Student: The target is a DUF4240 domain-containing protein from Myroides, possibly just one domain of it, and the binder is a 68-residue minibinder.

Target: MNKKELVKDLKPYSTLMNEEQYWAIIEASLENSKDQSGQSEYITKVLEKLTLEEIIGFSLTTSHLTNEIYSSHMWCAGYIMNSGCSDDGFMDFRDWVVSRGKEVYYKAKDNPDTLISEVNFGEGEYYSFECFESVAWDVFEKETGEEIFEYKDSLIEYNDDITFDWEEDDDESMQVICPQLYAYFEE

Starting binder: DILERLRARIERVARELEEAIEDRERAEGRSEDEREAAEKRVRFLKYRLQMIIERYEYFLRKEEERRR

Folding the sequences together gives this model.
Amino acid sequence: MNKKELVKDLKPYSTLMNEEQYWAIIEASLENSKDQSGQSEYITKVLEKLTLEEIIGFSLTTSHLTNEIYSSHMWCAGYIMNSGCSDDGFMDFRDWVVSRGKEVYYKAKDNPDTLISEVNFGEGEYYSFECFESVAWDVFEKETGEEIFEYKDSLIEYNDDITFDWEEDDDESMQVICPQLYAYFEE
Amino acid sequence: DILERLRARIERVARELEEAIEDRERAEGRSEDEREAAEKRVRFLKYRLQMIIERYEYFLRKEEERRR
Repeated sequence: MNKKELVKDLKPYSTLMNEEQYWAIIEASLENSKDQSGQSEYITKVLEKLTLEEIIGFSLTTSHLTNEIYSSHMWCAGYIMNSGCSDDGFMDFRDWVVSRGKEVYYKAKDNPDTLISEVNFGEGEYYSFECFESVAWDVFEKETGEEIFEYKDSLIEYNDDITFDWEEDDDESMQVICPQLYAYFEE
Repeated sequence: DILERLRARIERVARELEEAIEDRERAEGRSEDEREAAEKRVRFLKYRLQMIIERYEYFLRKEEERRR
């Protein structure tokens, strides 16, 4: 049965992909690619073999993981690594962090300065992965003719606001949070 | 204030999307690579706008619940 027929009966779906499966996909994409374009192509081929619910679940897990690193200290890392970091830039930076795999992600969630291990894995001019989230969206639309957002029932609880404990004009405030990254990018 | 910041982002991204749509129209008759890039930009901005609106609506609902 093709997915264009299956989507007609699909109800909004809220179940995150199991993290073991999620990270297995991300880790395999890193092992089988040389850059973000190749990583996106690999993930595309994996998702094309999954059910519609699993594709939605992949997207929901991505959103969950990026939301879980929405913090003052992670923003400080993004600011240092990219020489500035707007709200949109921070969104793309967090996607990049997720794309670097489970170990990198969870170490950075606990301490963003550990991203010093990843300084050689930016693409182009930035530590940013704009199309990372769109892979699942594009696969879903290509296979069904429908936009994935009509079928995502997200239960994410977003943070109300960030109280920053660093300032862009206060070098010491950033150095306290991210000493290795600061030394690498500013010295 | 989170609602004011999100509203400003919505307005900014919406303007970027309008510009990207105009750029896509200007890319007609150009190389396949240029047309694909213009189309990708429009789709990306459309999805980014939808994500910001979802976040805005979340906080708007929370504000309304707090008033009760």

What is the site like?

Tutor: It spans helices and loops, with acidic residues such as D88, D92 and E130 alongside the aromatic W137, F149 and Y158. All structures and binding effects here are computed, not measured, and may be mistaken.

Student: What happens with F to I at position 44, in the binder's second helix, where phenylalanine rests against target E130?

Tutor: That design comes out ahead in the prediction and becomes the best design so far. I44 touches both E130 and target C131, and binder K40 also reaches C131. A compact, branched side chain probably fits here better than a ring.

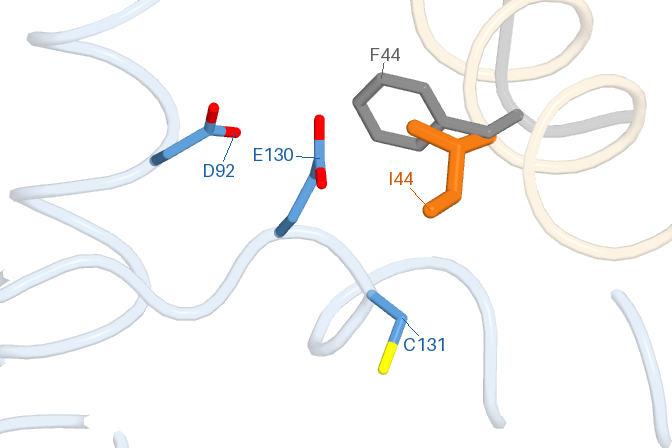
F to I at position 44 near target D92, E130 and C131, with the old side chain gray, the new one orange and target residues blue. Only one of the repeated predictions is pictured each time, with dashes for its possible hydrogen bonds; the description keeps to bonds found in a majority of the models.

Student: And R to M at position 48? That second-helix arginine touches target D88 and forms salt bridges with D92 and E130.

Tutor: This is predicted to be severely damaging, so R48 stays. Methionine touches only target M91. Being uncharged, it cannot pair with the surrounding carboxylates, which likely explains the loss.

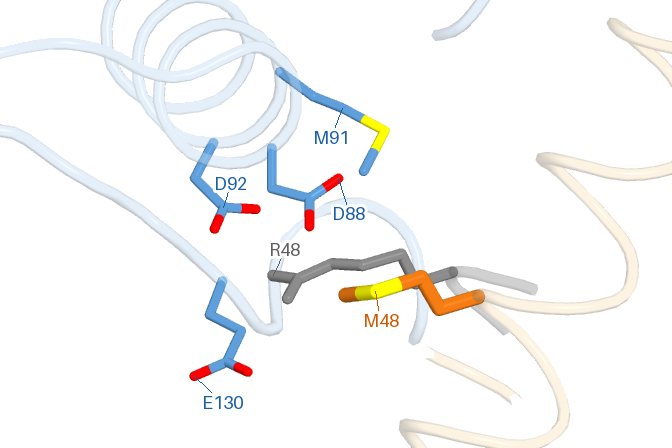
R to M at position 48, with target D88, M91, D92 and E130.

Student: Consider R to K at position 9, in the first helix, with R to N at position 41. R9 pairs with target D87 and D88, and R41 with E130.

Tutor: The pair is expected to reduce affinity, and neither is kept. K9 holds only D87, while N41 has no lasting contact with the target. Either lost salt bridge could be responsible.

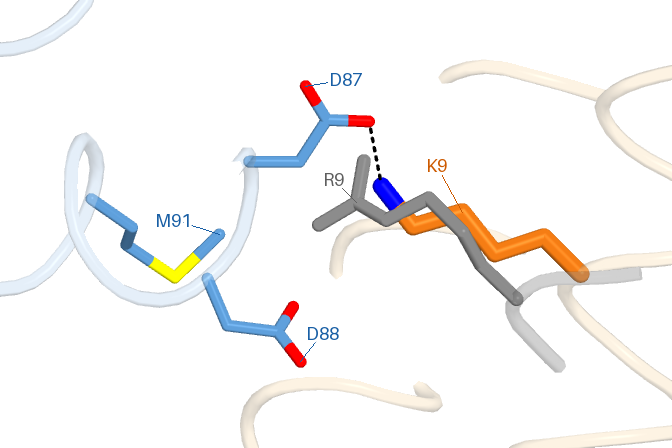
R to K at position 9, beside target D87, D88 and M91.

Student: What about E to S at position 54 with F to Y at position 59? E54 hydrogen-bonds to target S154 and Y158, and F59 lies against Y158 and D160.

Tutor: They are predicted to be tolerated, with no real gain, so neither is adopted. S54 only grazes Y158, while Y59 keeps the ring contacts and adds a hydrogen bond to the D160 backbone. A loss and a gain may cancel, or both may matter little.

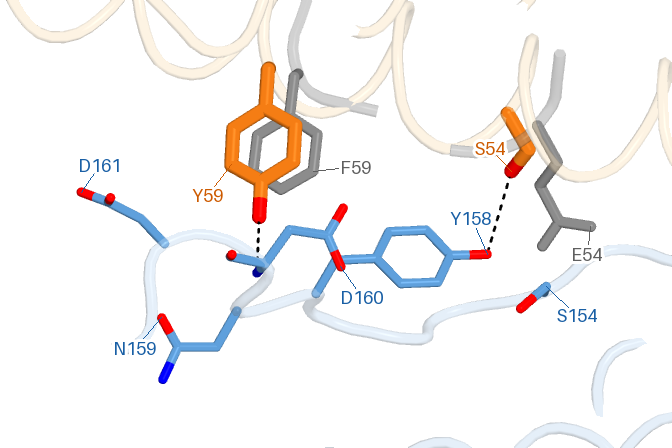
F to Y at position 59 and E to S at position 54, with target S154 and Y158 through D161.

Student: Suppose we take I to R at position 44 and E to V at position 54. I44 touches target E130 and C131, and E54 has those hydrogen bonds.

Tutor: That design is less likely to bind, by the model, and is set aside. R44 gains a salt bridge with E130, but both it and binder K40 lose C131. V54 merely brushes target F149 and Y158. The new charge pair apparently cannot repay the lost packing and hydrogen bonds.

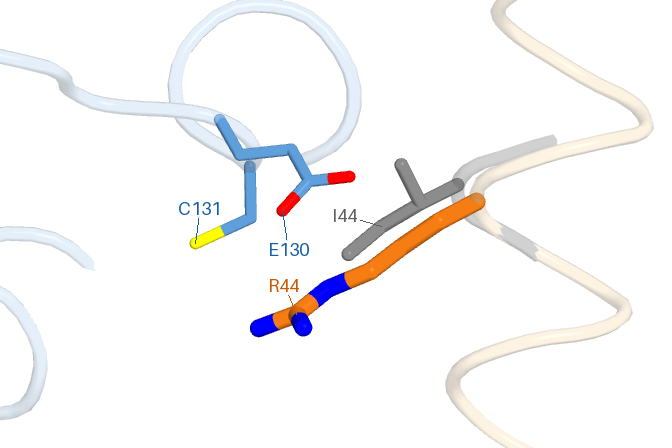
I to R at position 44, next to target E130 and C131.

Student: How about M to R at position 51 with R to E at position 55? M51 contacts target M91 and W137, while R55 touches Y70 and Y158 and hydrogen-bonds to the N159 backbone.

Tutor: Together they are computed to be favorable, giving a new best design so far. R51 forms a salt bridge with target E133, hydrogen-bonds to T66 and N67, and touches S63 and M91, despite approaching the positive R94. E55 keeps only Y158, and binder E54 gains a salt bridge with target K152. Arginine's polar contacts are a plausible cause, but the mutations aren't separated.

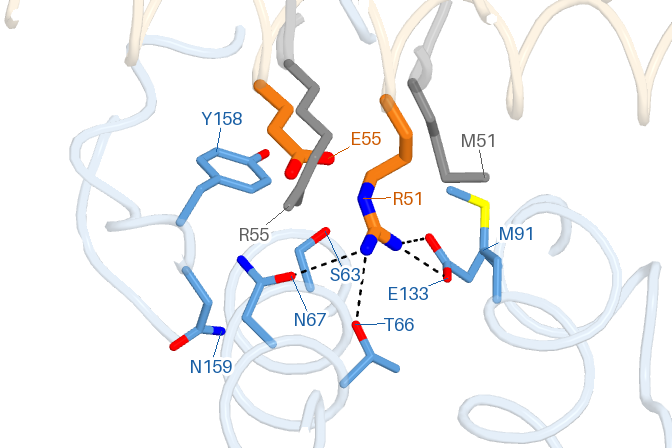
M to R at position 51 and R to E at position 55, among target residues including T66, N67, E133 and Y158.

Student: Take R to W at position 9 with E to D at position 55. R9 pairs with target D87 and D88, and E55 leans on Y158.

Tutor: This design falls far behind in the prediction and is dropped. W9 lies against D87 and target M91 and hydrogen-bonds to D88. D55 still touches Y158, though binder F59 loses target N159. The contacts don't explain so large a fall, although aspartate generally suits helices less well than glutamate.

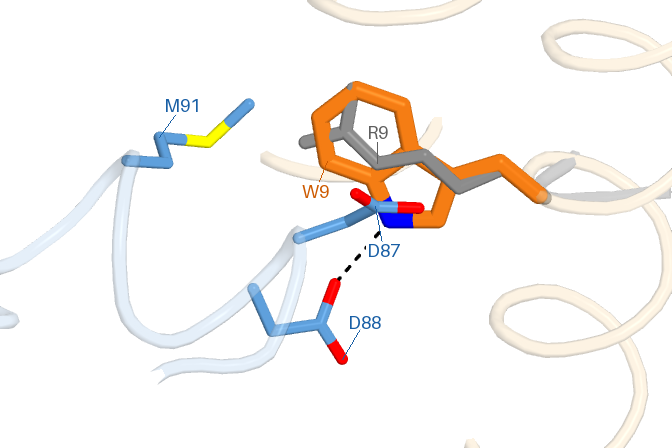
R to W at position 9, with target D87, D88 and M91.

Student: What if R to W at position 9 comes with R to I at position 51? R9 has its acidic partners, and R51 reaches target E133, T66 and N67.

Tutor: The prediction is about level, so the best design so far stands. W9 makes the same contacts as before, while I51 touches only target M91. Tryptophan may be offsetting the loss at 51, and the earlier fall now looks more connected to D55.

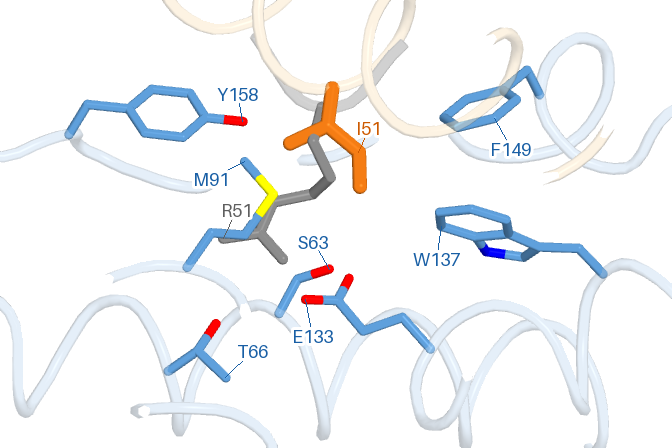
R to I at position 51, with target residues including S63, T66, M91 and E133.

Student: And R to N at position 48 with Y to S at position 58? R48 bridges to target D92 and E130, and Y58 rests on E157 and Y158.

Tutor: Affinity is expected to drop sharply, so both are discarded. The binder takes a different pose, with N48 against target Y126 and S58 making no sustained contact. Losing R48 could be enough, given the methionine result, which leaves the role of Y58 uncertain.

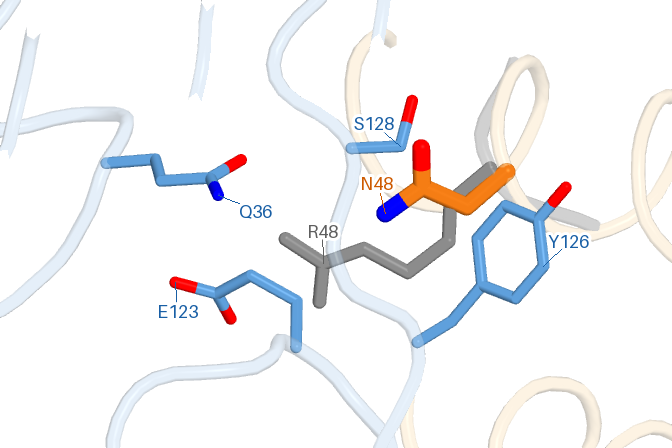
R to N at position 48, with the old binder overlaid on the new pose near target Q36, E123, Y126 and S128.

Student: What does Y to F at position 47 do? The tyrosine sits against target W137.

Tutor: It is predicted to be tolerated but no better, and isn't kept. F47 touches W137 and target E133, while binder I44 loses C131. The tyrosine hydroxyl seems dispensable.

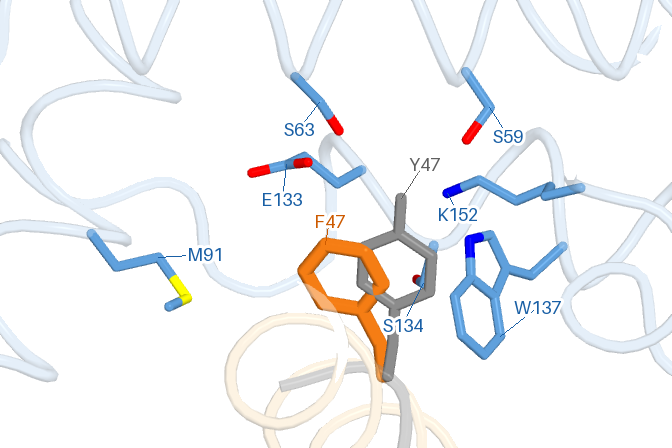
Y to F at position 47, with target residues including E133, S134 and W137.

Student: Consider R to N at position 41 with Y to W at position 58. R41 pairs with target E130, and Y58 contacts E157 and Y158.

Tutor: This combination is computed to be unfavorable and is left behind. W58 keeps those contacts and adds a hydrogen bond to the backbone of target I156, but N41 again loses E130. Both designs containing N41 trail in the prediction, which suggests that salt bridge matters, though it is never removed alone.

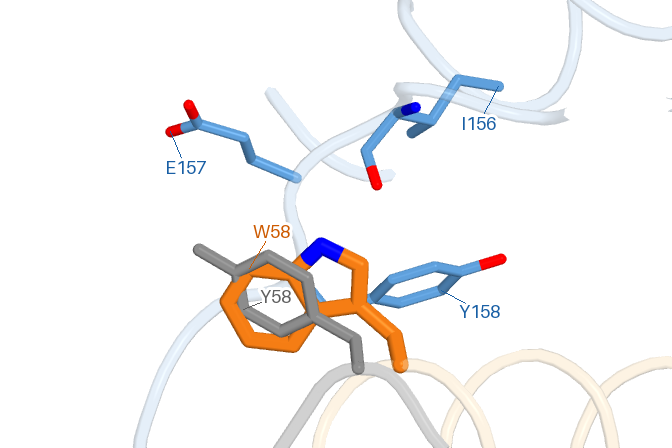
Y to W at position 58, beside target I156, E157 and Y158.

Student: How about I to V at position 2 with R to W at position 9? I2 touches target D160 and D161, and R9 bridges to D87 and D88.

Tutor: By the model, this design is more likely to bind, and it becomes the best design so far. V2 touches D161 and hydrogen-bonds to it through the backbone. W9 again covers D87 and M91 and bonds to D88, which also gains a salt bridge with binder R48. The indole may help by offering both a broad surface and a hydrogen-bond donor, though valine could share the credit. Its presence here strengthens the suspicion against D55.

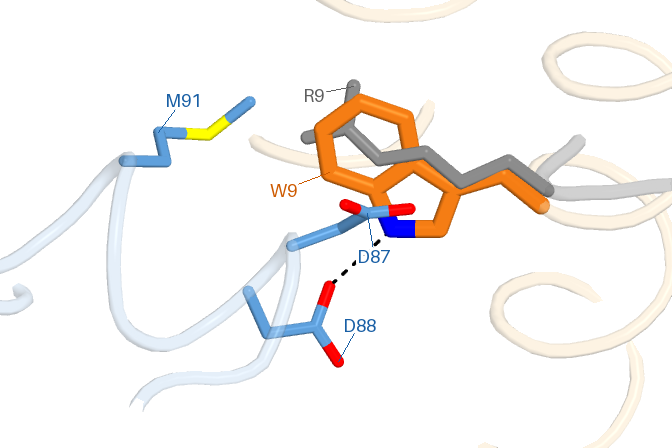
R to W at position 9, alongside target D87, D88 and M91.

Student: What about R to D at position 12? In this design the arginine only skims target D87 and D88.

Tutor: Predicted affinity is essentially unchanged, and R12 remains. D12 makes no persistent contact, while binder R5 picks up a salt bridge with D87. Position 12 is probably peripheral enough to accept a charge reversal.

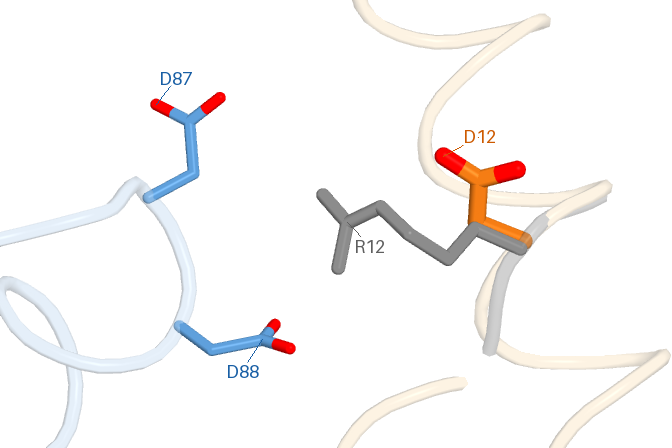
R to D at position 12, near target D87 and D88.

Student: Suppose we combine Y to T at position 47 and F to H at position 59. Y47 now hydrogen-bonds to target E133 and touches S134, W137 and F149, while F59 lies along Y158, N159 and D160.

Tutor: The pair is predicted to be advantageous, making this the best design so far. T47 still touches E133, S134 and W137, and hydrogen-bonds to S134. H59 trades packing for a hydrogen bond to the N159 backbone. Well-placed polar groups may be worth more than bulk here, though either mutation could supply the gain.

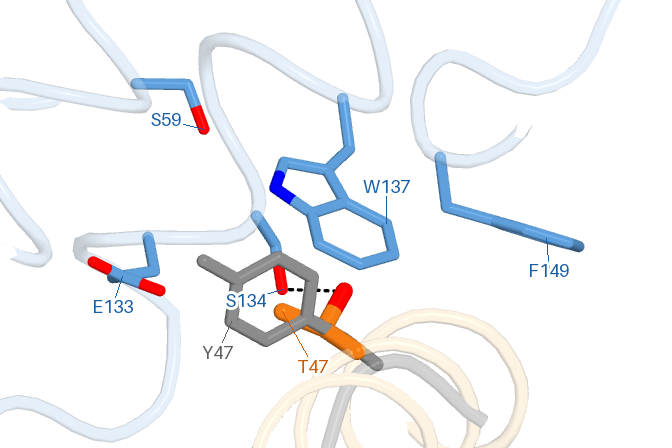
Y to T at position 47, with target residues including E133, S134, W137 and F149.

Student: And R to E at position 51 with E to M at position 54? R51 touches target M91 and pairs with E133, while E54 hydrogen-bonds to S154 and touches Y158.

Tutor: That is computed to be strongly unfavorable, so neither is kept. E51 gains a salt bridge with target K152 but sits near the negative E133, and M54 touches K152 and S154 without the hydrogen bond. The pose shifts, and binder R12 and K46 lose their salt bridges. Repulsion from E133 is a likely contributor, though M54 may also hurt.

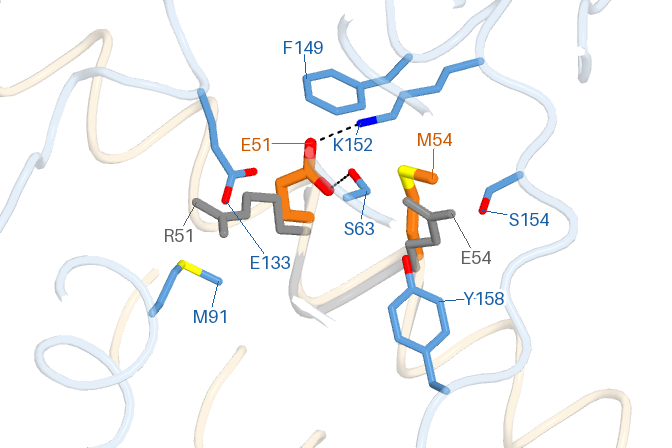
R to E at position 51 and E to M at position 54, with target residues including E133, K152 and S154.

Student: Which design is best overall?

Tutor: The one carrying V2, W9, I44, T47, R51, E55 and H59. It comes out far ahead of the start in the prediction, with a confidently modelled interface.

Final binder: DVLERLRAWIERVARELEEAIEDRERAEGRSEDEREAAEKRVRILKTRLQRIIEEYEYHLRKEEERRR

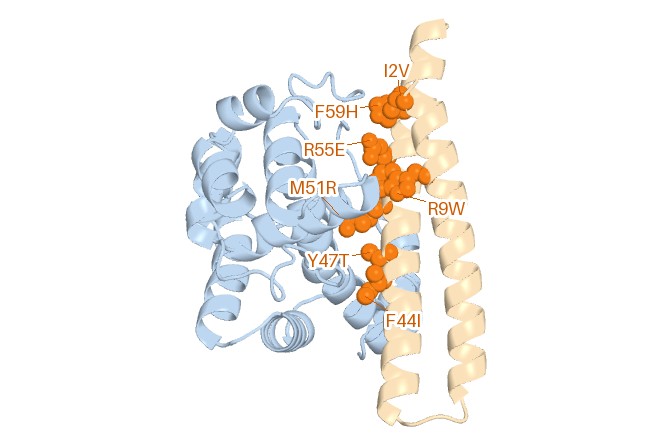
The final complex, with the target pale blue, the binder pale orange and side chains that differ from the start as orange spheres.

Student: So what does this target want from a binder?

Tutor: The predictions favor positive side chains facing its acidic residues, most clearly binder R48 against target D88, D92 and E130. R41 at E130 and R51 at E133 probably help too. Binder R43 and K46 also form salt bridges, but are never varied.

Elsewhere they favor fit: a branched hydrophobe at 44 against target C131 and, with evidence only from paired mutations, valine at 2 by D161, tryptophan at 9 over M91, threonine at 47 by S134 and histidine at 59 by N159. Binder E54, E55 and Y58 line target Y158.

Above all, the predictions argue against replacing R48 with an uncharged residue. Less certainly, they disfavor asparagine at 41, an acid at 51 beside target E133, and aspartate at 55.